# A minibinder against a Patescibacteria haloacid dehalogenase

An arginine projects from a loop of this haloacid dehalogenase from the Patescibacteria group, a positive charge beside a helical surface rich in leucine. The starting design, a 78-residue minibinder with four helices, reaches both. All structures and binding effects here are predicted; none of these binders was made or assayed.

Target: MTYFLDFDRTLFDTSAFLAYILERDNLGGLLSLSEVEMATELNSLTAKGLLVFAPGELDRFMYADANDFLRKNHDNSAIVTAGNVELQKAKLESVFHDDPSFPIFYNGDERKGTFIARMLTSYQEPLIFIDDKISELDSVALHCPQVQLYEMRRDGKAGAGTHTVIHSFNELS

Starting binder: SSKVTLAAVQFYLILVVAAMPADATDAEFDAKFDEVMKLYRENGGDPSNEKDIKKFFEYLKNLAKNGKQDKIDKMLGL

Co-folded model of the target and the binder:
């Protein structure tokens, strides 16, 4: 059994993290600086060395059930995270600063379905993919029909009716 | 001493909305918007943009409240 896990809003409370950096870095101050256009995306801040995280600094934004799940499934899980690679590395290296026993894949702008399809034969079935993004669930459904899919909804709401919905990793027990 | 641009306040709104808790109420969203508009005006923001800023905020609030958080995150490069 192998779990392919999304990071943002699945393992990691991205809203709480964003609220934290808004305060820590006084990002309201960006409204008054000539560099605001250069800092319109978080990746621009990271690339300029303006958005940096210490080892362990971001641990508190992990969902408690996610930490428990990864502890129990450290041998059979992999993280697949989309978005700007430099920003995602900065975030995940702060959280997983003690050399995690599971691999972390940075798929950048590539859809997760095509990314995962290239490595399926290296992993033990049944294969499971968990993500909050319907577009990525649809991509994996299209390219990896043998993979079981779960839509993670941390807001507790019902899904669109296409994918099986969970609200926490405790529902997988 | 730089003037606040429409692009700058719109980017800041995306961050603020993306940072709102999943269970945030209309009142909590609107209070955050008022805080942003206070900052905008204090930093020399052009009053003629305020209608467009409000319209963009309402669009973002609609996305957040209708489970389309992924679209907001994509605007941030996440």

Binder helix 1 lies along target L18, L22, L27 and L31, while helix 4 meets the arginine, target R9. Each candidate carries substitutions in the binder and is compared with the template, the best design up to that point.

## Helix 1 and the arginine

The first candidate is F11→H, at a helix 1 phenylalanine that grazes target L42. It is predicted to impair binding severely. The model can no longer place the binder reliably, perhaps because a polar imidazole suits a leucine neighbor less well than a phenyl ring does.

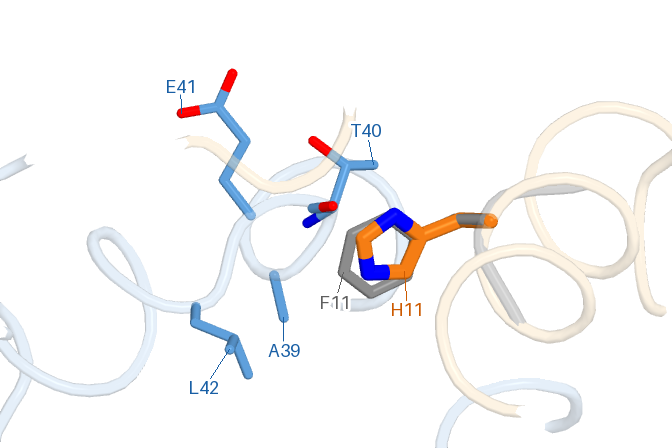
F11→H overlaid on the template's pose near target A39, T40, E41 and L42, with the old side chain gray, the new one orange and target residues blue. Here and below, any dashes link polar atoms that lie close in one sampled model; some don't hold up in repeat predictions, and the text doesn't count them.

D73→W replaces the helix 4 aspartate that rests against target R9 and forms a salt bridge with it. This candidate is far inferior by the score, and its docking is uncertain. Tryptophan adds bulk and cannot pair with the arginine's charge, either of which could be costly.

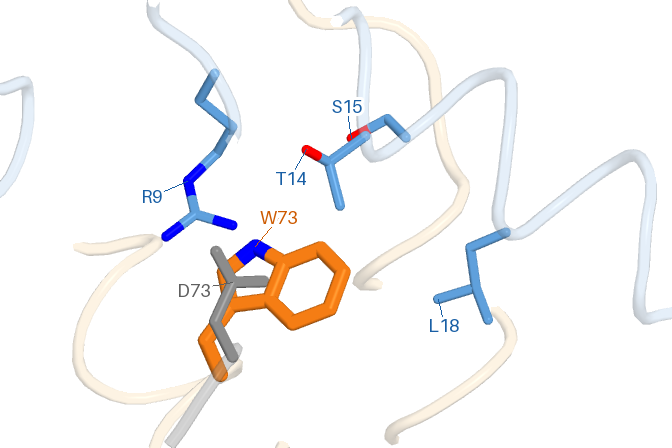
D73→W beside target R9, T14, S15 and L18.

A19→L/A22→R enlarges two binder alanines: A19 touches target L18 and A19, and A22, in the following loop, touches target D155. The pair is predicted to be strongly deleterious. No dependable complex emerges, although arginine might seem a natural partner for D155. Crowding is plausible, but neither substitution can be blamed individually.

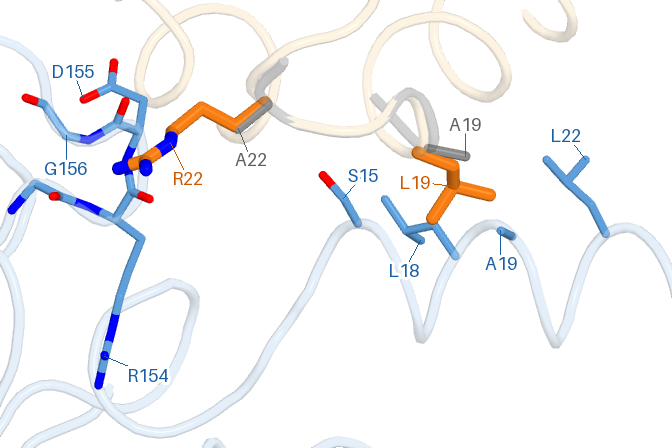
A19→L/A22→R overlaid on the template's pose near target L18, A19, R154 and D155.

## The chain ends and helix 4

In T5→I/L78→I, the helix 1 threonine has no consistent target contact, and the C-terminal leucine only brushes target T14, L18, G83, L87, Q88 and K91. The candidate is predicted to bind much better and becomes the template. Binder I5 now meets target M38, and I78 settles against target L87. Binder S1 gains hydrogen bonds to target E35 and V4 also reaches E35, while V4 and Y12 lose touch with target L31. Firmer nonpolar contact at both ends may explain the gain, though their shares cannot be separated.

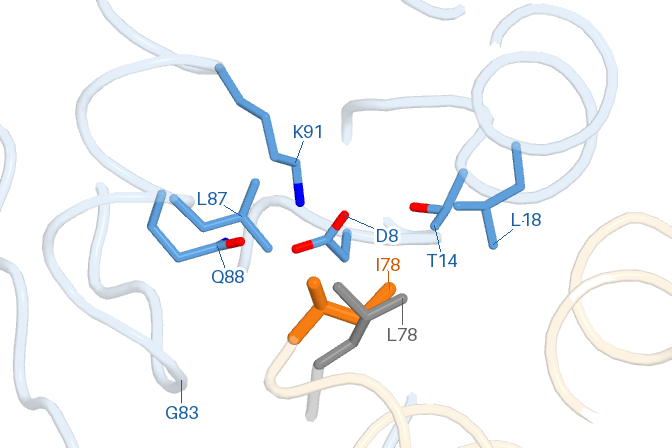
L78→I among target T14, L18, L87 and K91.

Q69→M/G77→L alters a glutamine lying against target R9 and a tail glycine that makes a backbone-to-backbone hydrogen bond with target N84. Binding is predicted to weaken sharply, and the binder's position becomes ambiguous. Glycine permits backbone shapes that leucine disfavors, so the tail may lose its fit; removing the polar amide beside R9 could also matter.

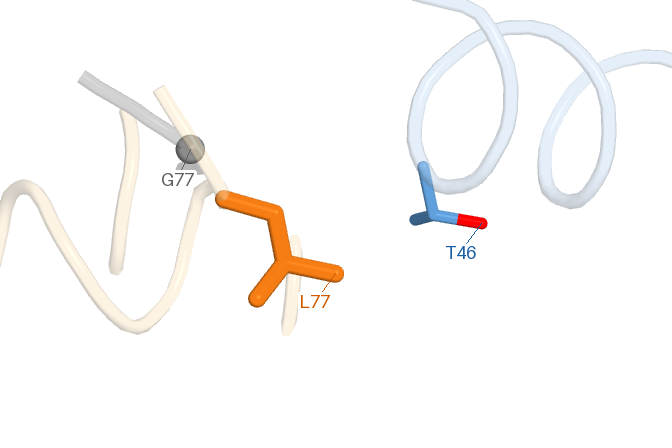
G77→L overlaid on the template's pose, with target T46 drawn.

Next comes A18→F/N66→R. The binder's A18 hydrogen-bonds through the backbone to target R9 and S15, whereas N66 in helix 3 has no regular partner on the target. This candidate is predicted to bind far worse and has no well-defined placement. A ring may be too large for so close an approach, but the arginine's part is unknown.

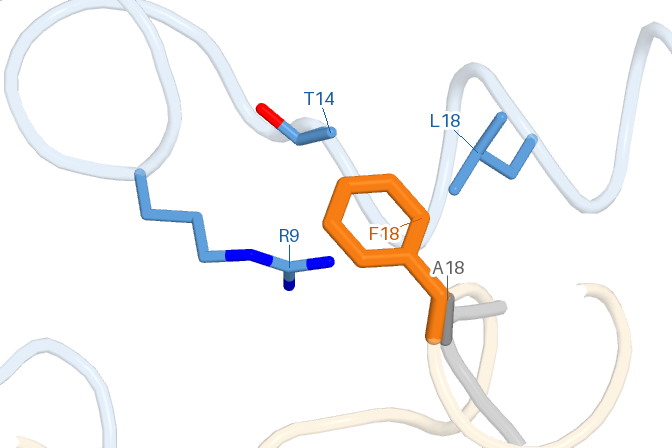
A18→F overlaid on the template's pose near target R9, T14 and L18.

## The nonpolar face and the charged edge

A8→E/F11→Q changes two helix 1 residues. In this template A8 sits against target L30 and M38, and F11 against target L42, L45 and T46. The substitutions are predicted to be highly deleterious, leaving no trustworthy binding mode. Burying a carboxylate and an amide among mostly nonpolar side chains probably costs hydration that the target cannot repay.

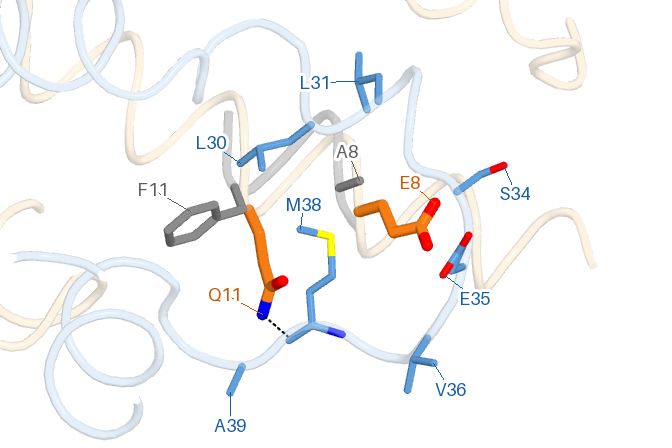
A8→E/F11→Q near target L30, L31, M38 and A39.

Y12→A/K65→W involves a tyrosine that covers target L22, L27 and G28, and a helix 3 lysine in marginal contact with target K157. By the score, the result is greatly inferior. The complex is not predicted with confidence. Alanine would leave the leucine patch underfilled, although the added tryptophan may contribute too.

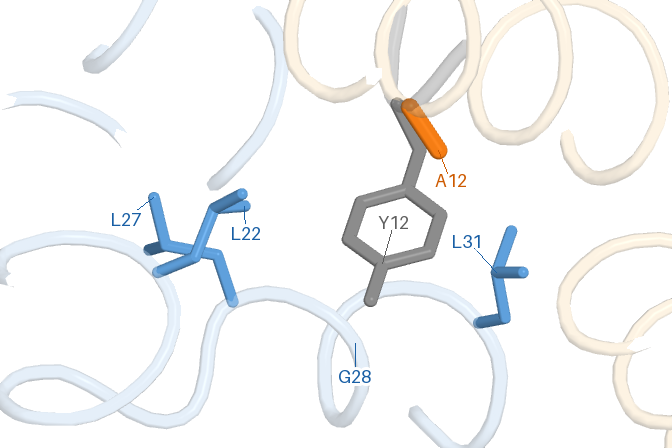
Y12→A overlaid on the template's pose near target L22, L27, G28 and L31.

D73→F returns to the aspartate that pairs with target R9 and also lies near the like charge of target D132. It is predicted to impair binding greatly. The ring does contact target R9, T14 and L18, but the salt bridge is gone, as is the hydrogen bond from binder A18 to R9. Together with the tryptophan result, this suggests that aromatic surface cannot stand in for a small acidic group here.

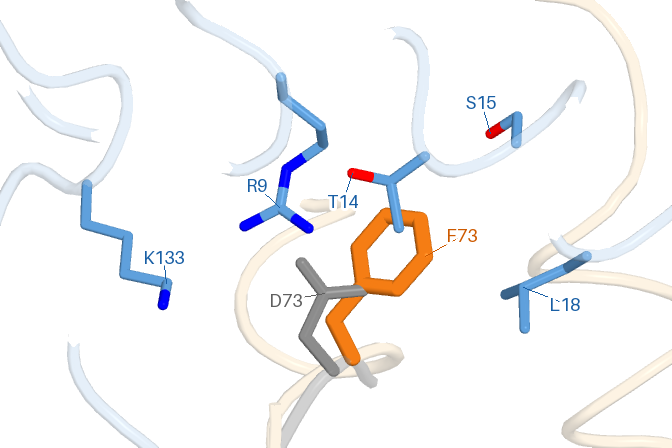
D73→F beside target R9, T14, L18 and K133.

## The leucine patch

L15→I rebranches a helix 1 side chain that touches target L22. The substitution is predicted to improve binding and is carried forward. Isoleucine reaches both target L22 and L27, binder V16 picks up L22, and binder I78 trades target L87 for D8. Since the two side chains are isomers, the benefit probably comes from shape.

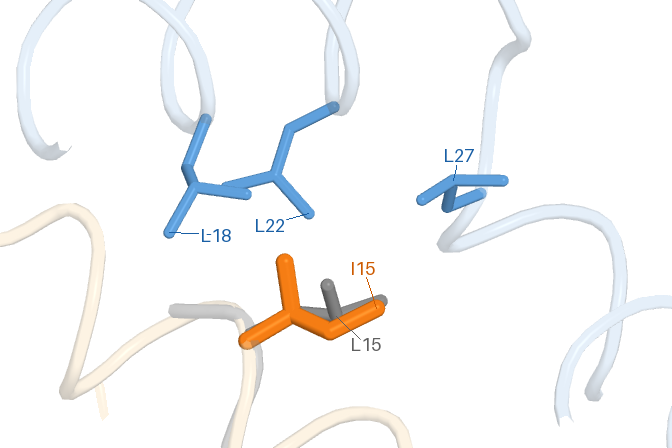
L15→I next to target L18, L22 and L27.

Y12→L/V36→F combines the tyrosine over target L22, L27 and G28 with a helix 2 valine that makes no lasting target contact. This pair is predicted to strengthen binding, making it the new template. Binder L12 lies against target L27, G28, L30 and L31, and F36 against L31. Binder L39 gains target G28 and L31, and I5 takes over target E35 from V4; binder V9 lets go of L31 and V16 of L22. The two helices appear to enclose target L31 together, though neither substitution is examined alone.

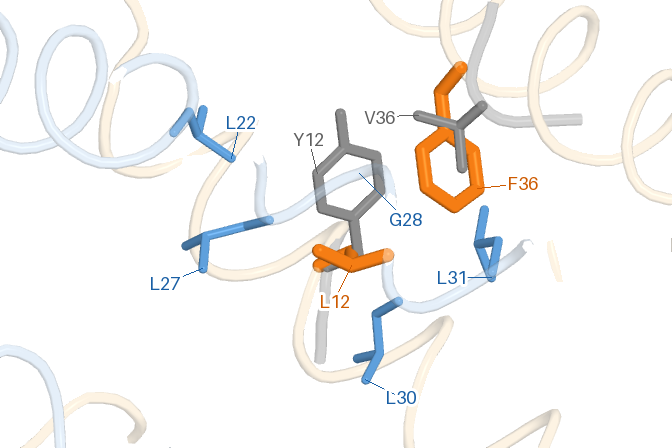
Y12→L/V36→F around target L22, L27, G28, L30 and L31.

## Along helix 1 and out to the tail

A18→L enlarges the alanine with backbone hydrogen bonds to target R9 and S15. The candidate is predicted to bind worse. The leucine keeps the S15 bond and touches target L18, as binder L76 now does, but the R9 bond disappears. Binder K74 approaches the like charge of target R111, D73 moves away from target D132, and I78 loses target D8. Extra bulk seems to disturb the fit around the arginine, consistent with the earlier phenylalanine.

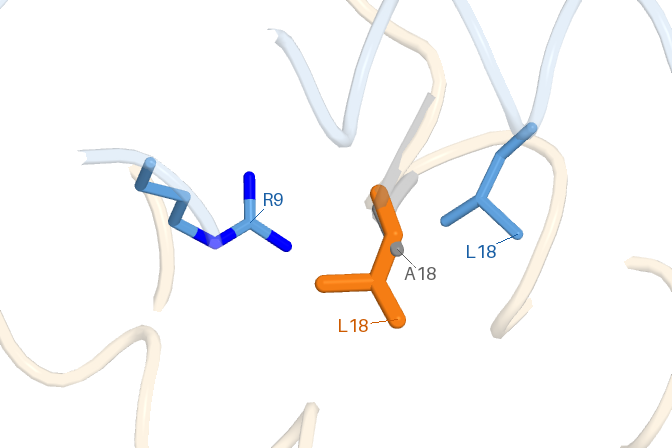
A18→L beside target R9 and L18.

S2→Y changes an N-terminal serine that only skims target E35. The prediction is a large weakening of binding. Tyrosine skims the same residue, so the contacts offer no explanation.

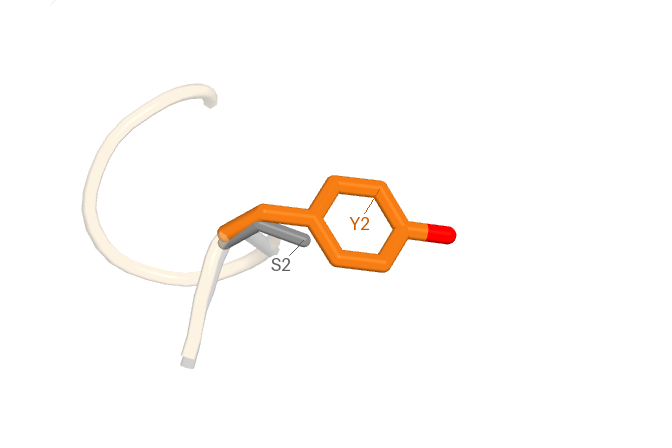
S2→Y, with no target residue near enough to be drawn.

With L12→F, a ring replaces the leucine nestled among target L27, G28, L30 and L31. It is far inferior by the score, and the binder finds no secure placement. Tyrosine occupies this position in earlier templates, so aromatic rings are not excluded in general. The space may simply be tighter now that binder F36 also sits at target L31.

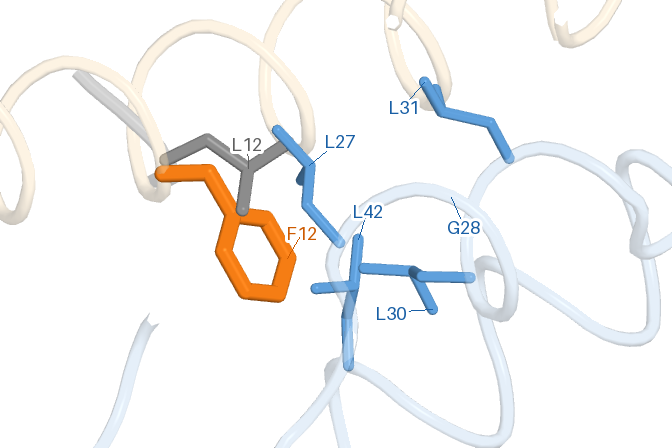
L12→F among target L27, G28, L30, L31 and L42.

A18→L/I78→F again changes the alanine bonded to target R9 and S15, along with the terminal isoleucine touching target D8 and L18. The combination is predicted to be deleterious. The new leucine again touches target L18 and bonds only to S15, while F78 contacts target T14, L18 and L87. Since A18→L is unfavorable alone, the ring evidently does not rescue it, but its own effect is unclear.

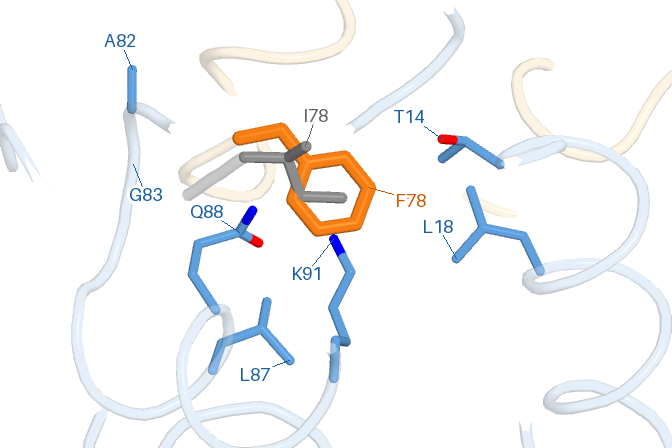
I78→F among target T14, L18, L87 and K91.

V4→L/L12→D alters the valine against target M38 and A39 and the leucine in the target's L27–L31 patch. Binding is predicted to be much worse, with no reliable arrangement of the two chains. A charge buried among leucines is the likelier cause, though the larger side chain at position 4 cannot be cleared.

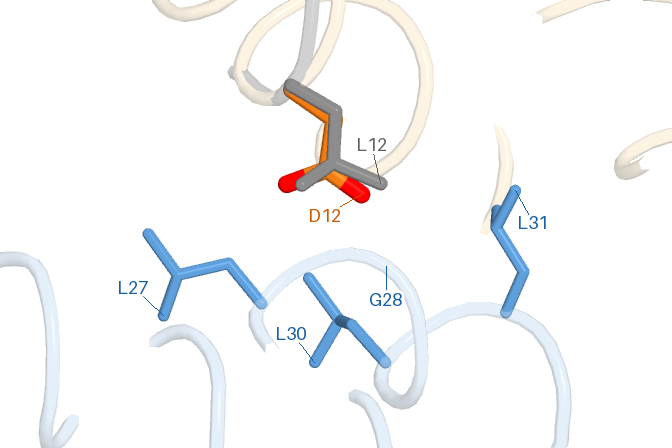
L12→D overlaid on the template's pose near target L27, G28, L30 and L31.

## What the target asks of a binder

The best design carries T5→I, Y12→L, L15→I, V36→F and L78→I. Its interface is modelled with confidence, and it is predicted to bind far better than the start.

Final binder: SSKVILAAVQFLLIIVVAAMPADATDAEFDAKFDEFMKLYRENGGDPSNEKDIKKFFEYLKNLAKNGKQDKIDKMLGI

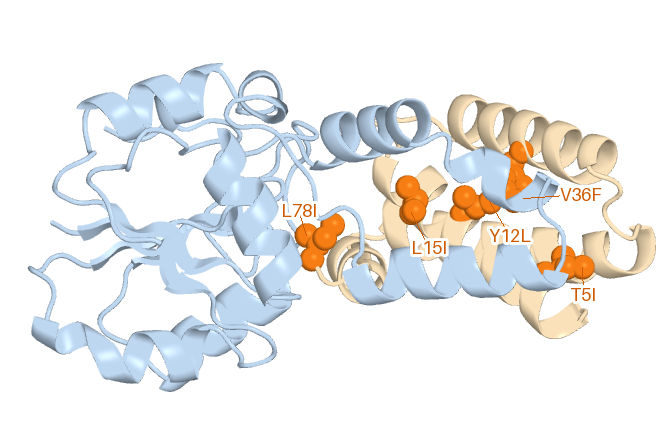
The final complex, with the target pale blue, the binder pale orange and side chains that differ from the start as orange spheres.

The predictions favor a closely fitted nonpolar face on binder helix 1: V4, I5 and A8 around target M38, F11 against target L42, L45 and T46, and L12 and I15 on the leucines from target L22 to L31. Helix 2 extends this face with F36 and L39 at target L31, and an aliphatic I78 finishes the tail near target D8 and L18.

Around target R9, the models favor small or polar residues. Binder A18 and M20 make backbone hydrogen bonds to target S15, with A18 also bonding to R9. Binder D73 forms salt bridges with target R9 and K133, D70 hydrogen-bonds to target S135, and G77 ties the tail to target N84.

The predictions argue against aromatic replacements for binder D73, added bulk at 18, histidine at 11, tyrosine at 2, and phenylalanine at 12 alongside F36. Less certainly, because the evidence comes from paired substitutions, they also discourage charges at binder positions 8 and 12 and larger side chains at 19, 22 and 77.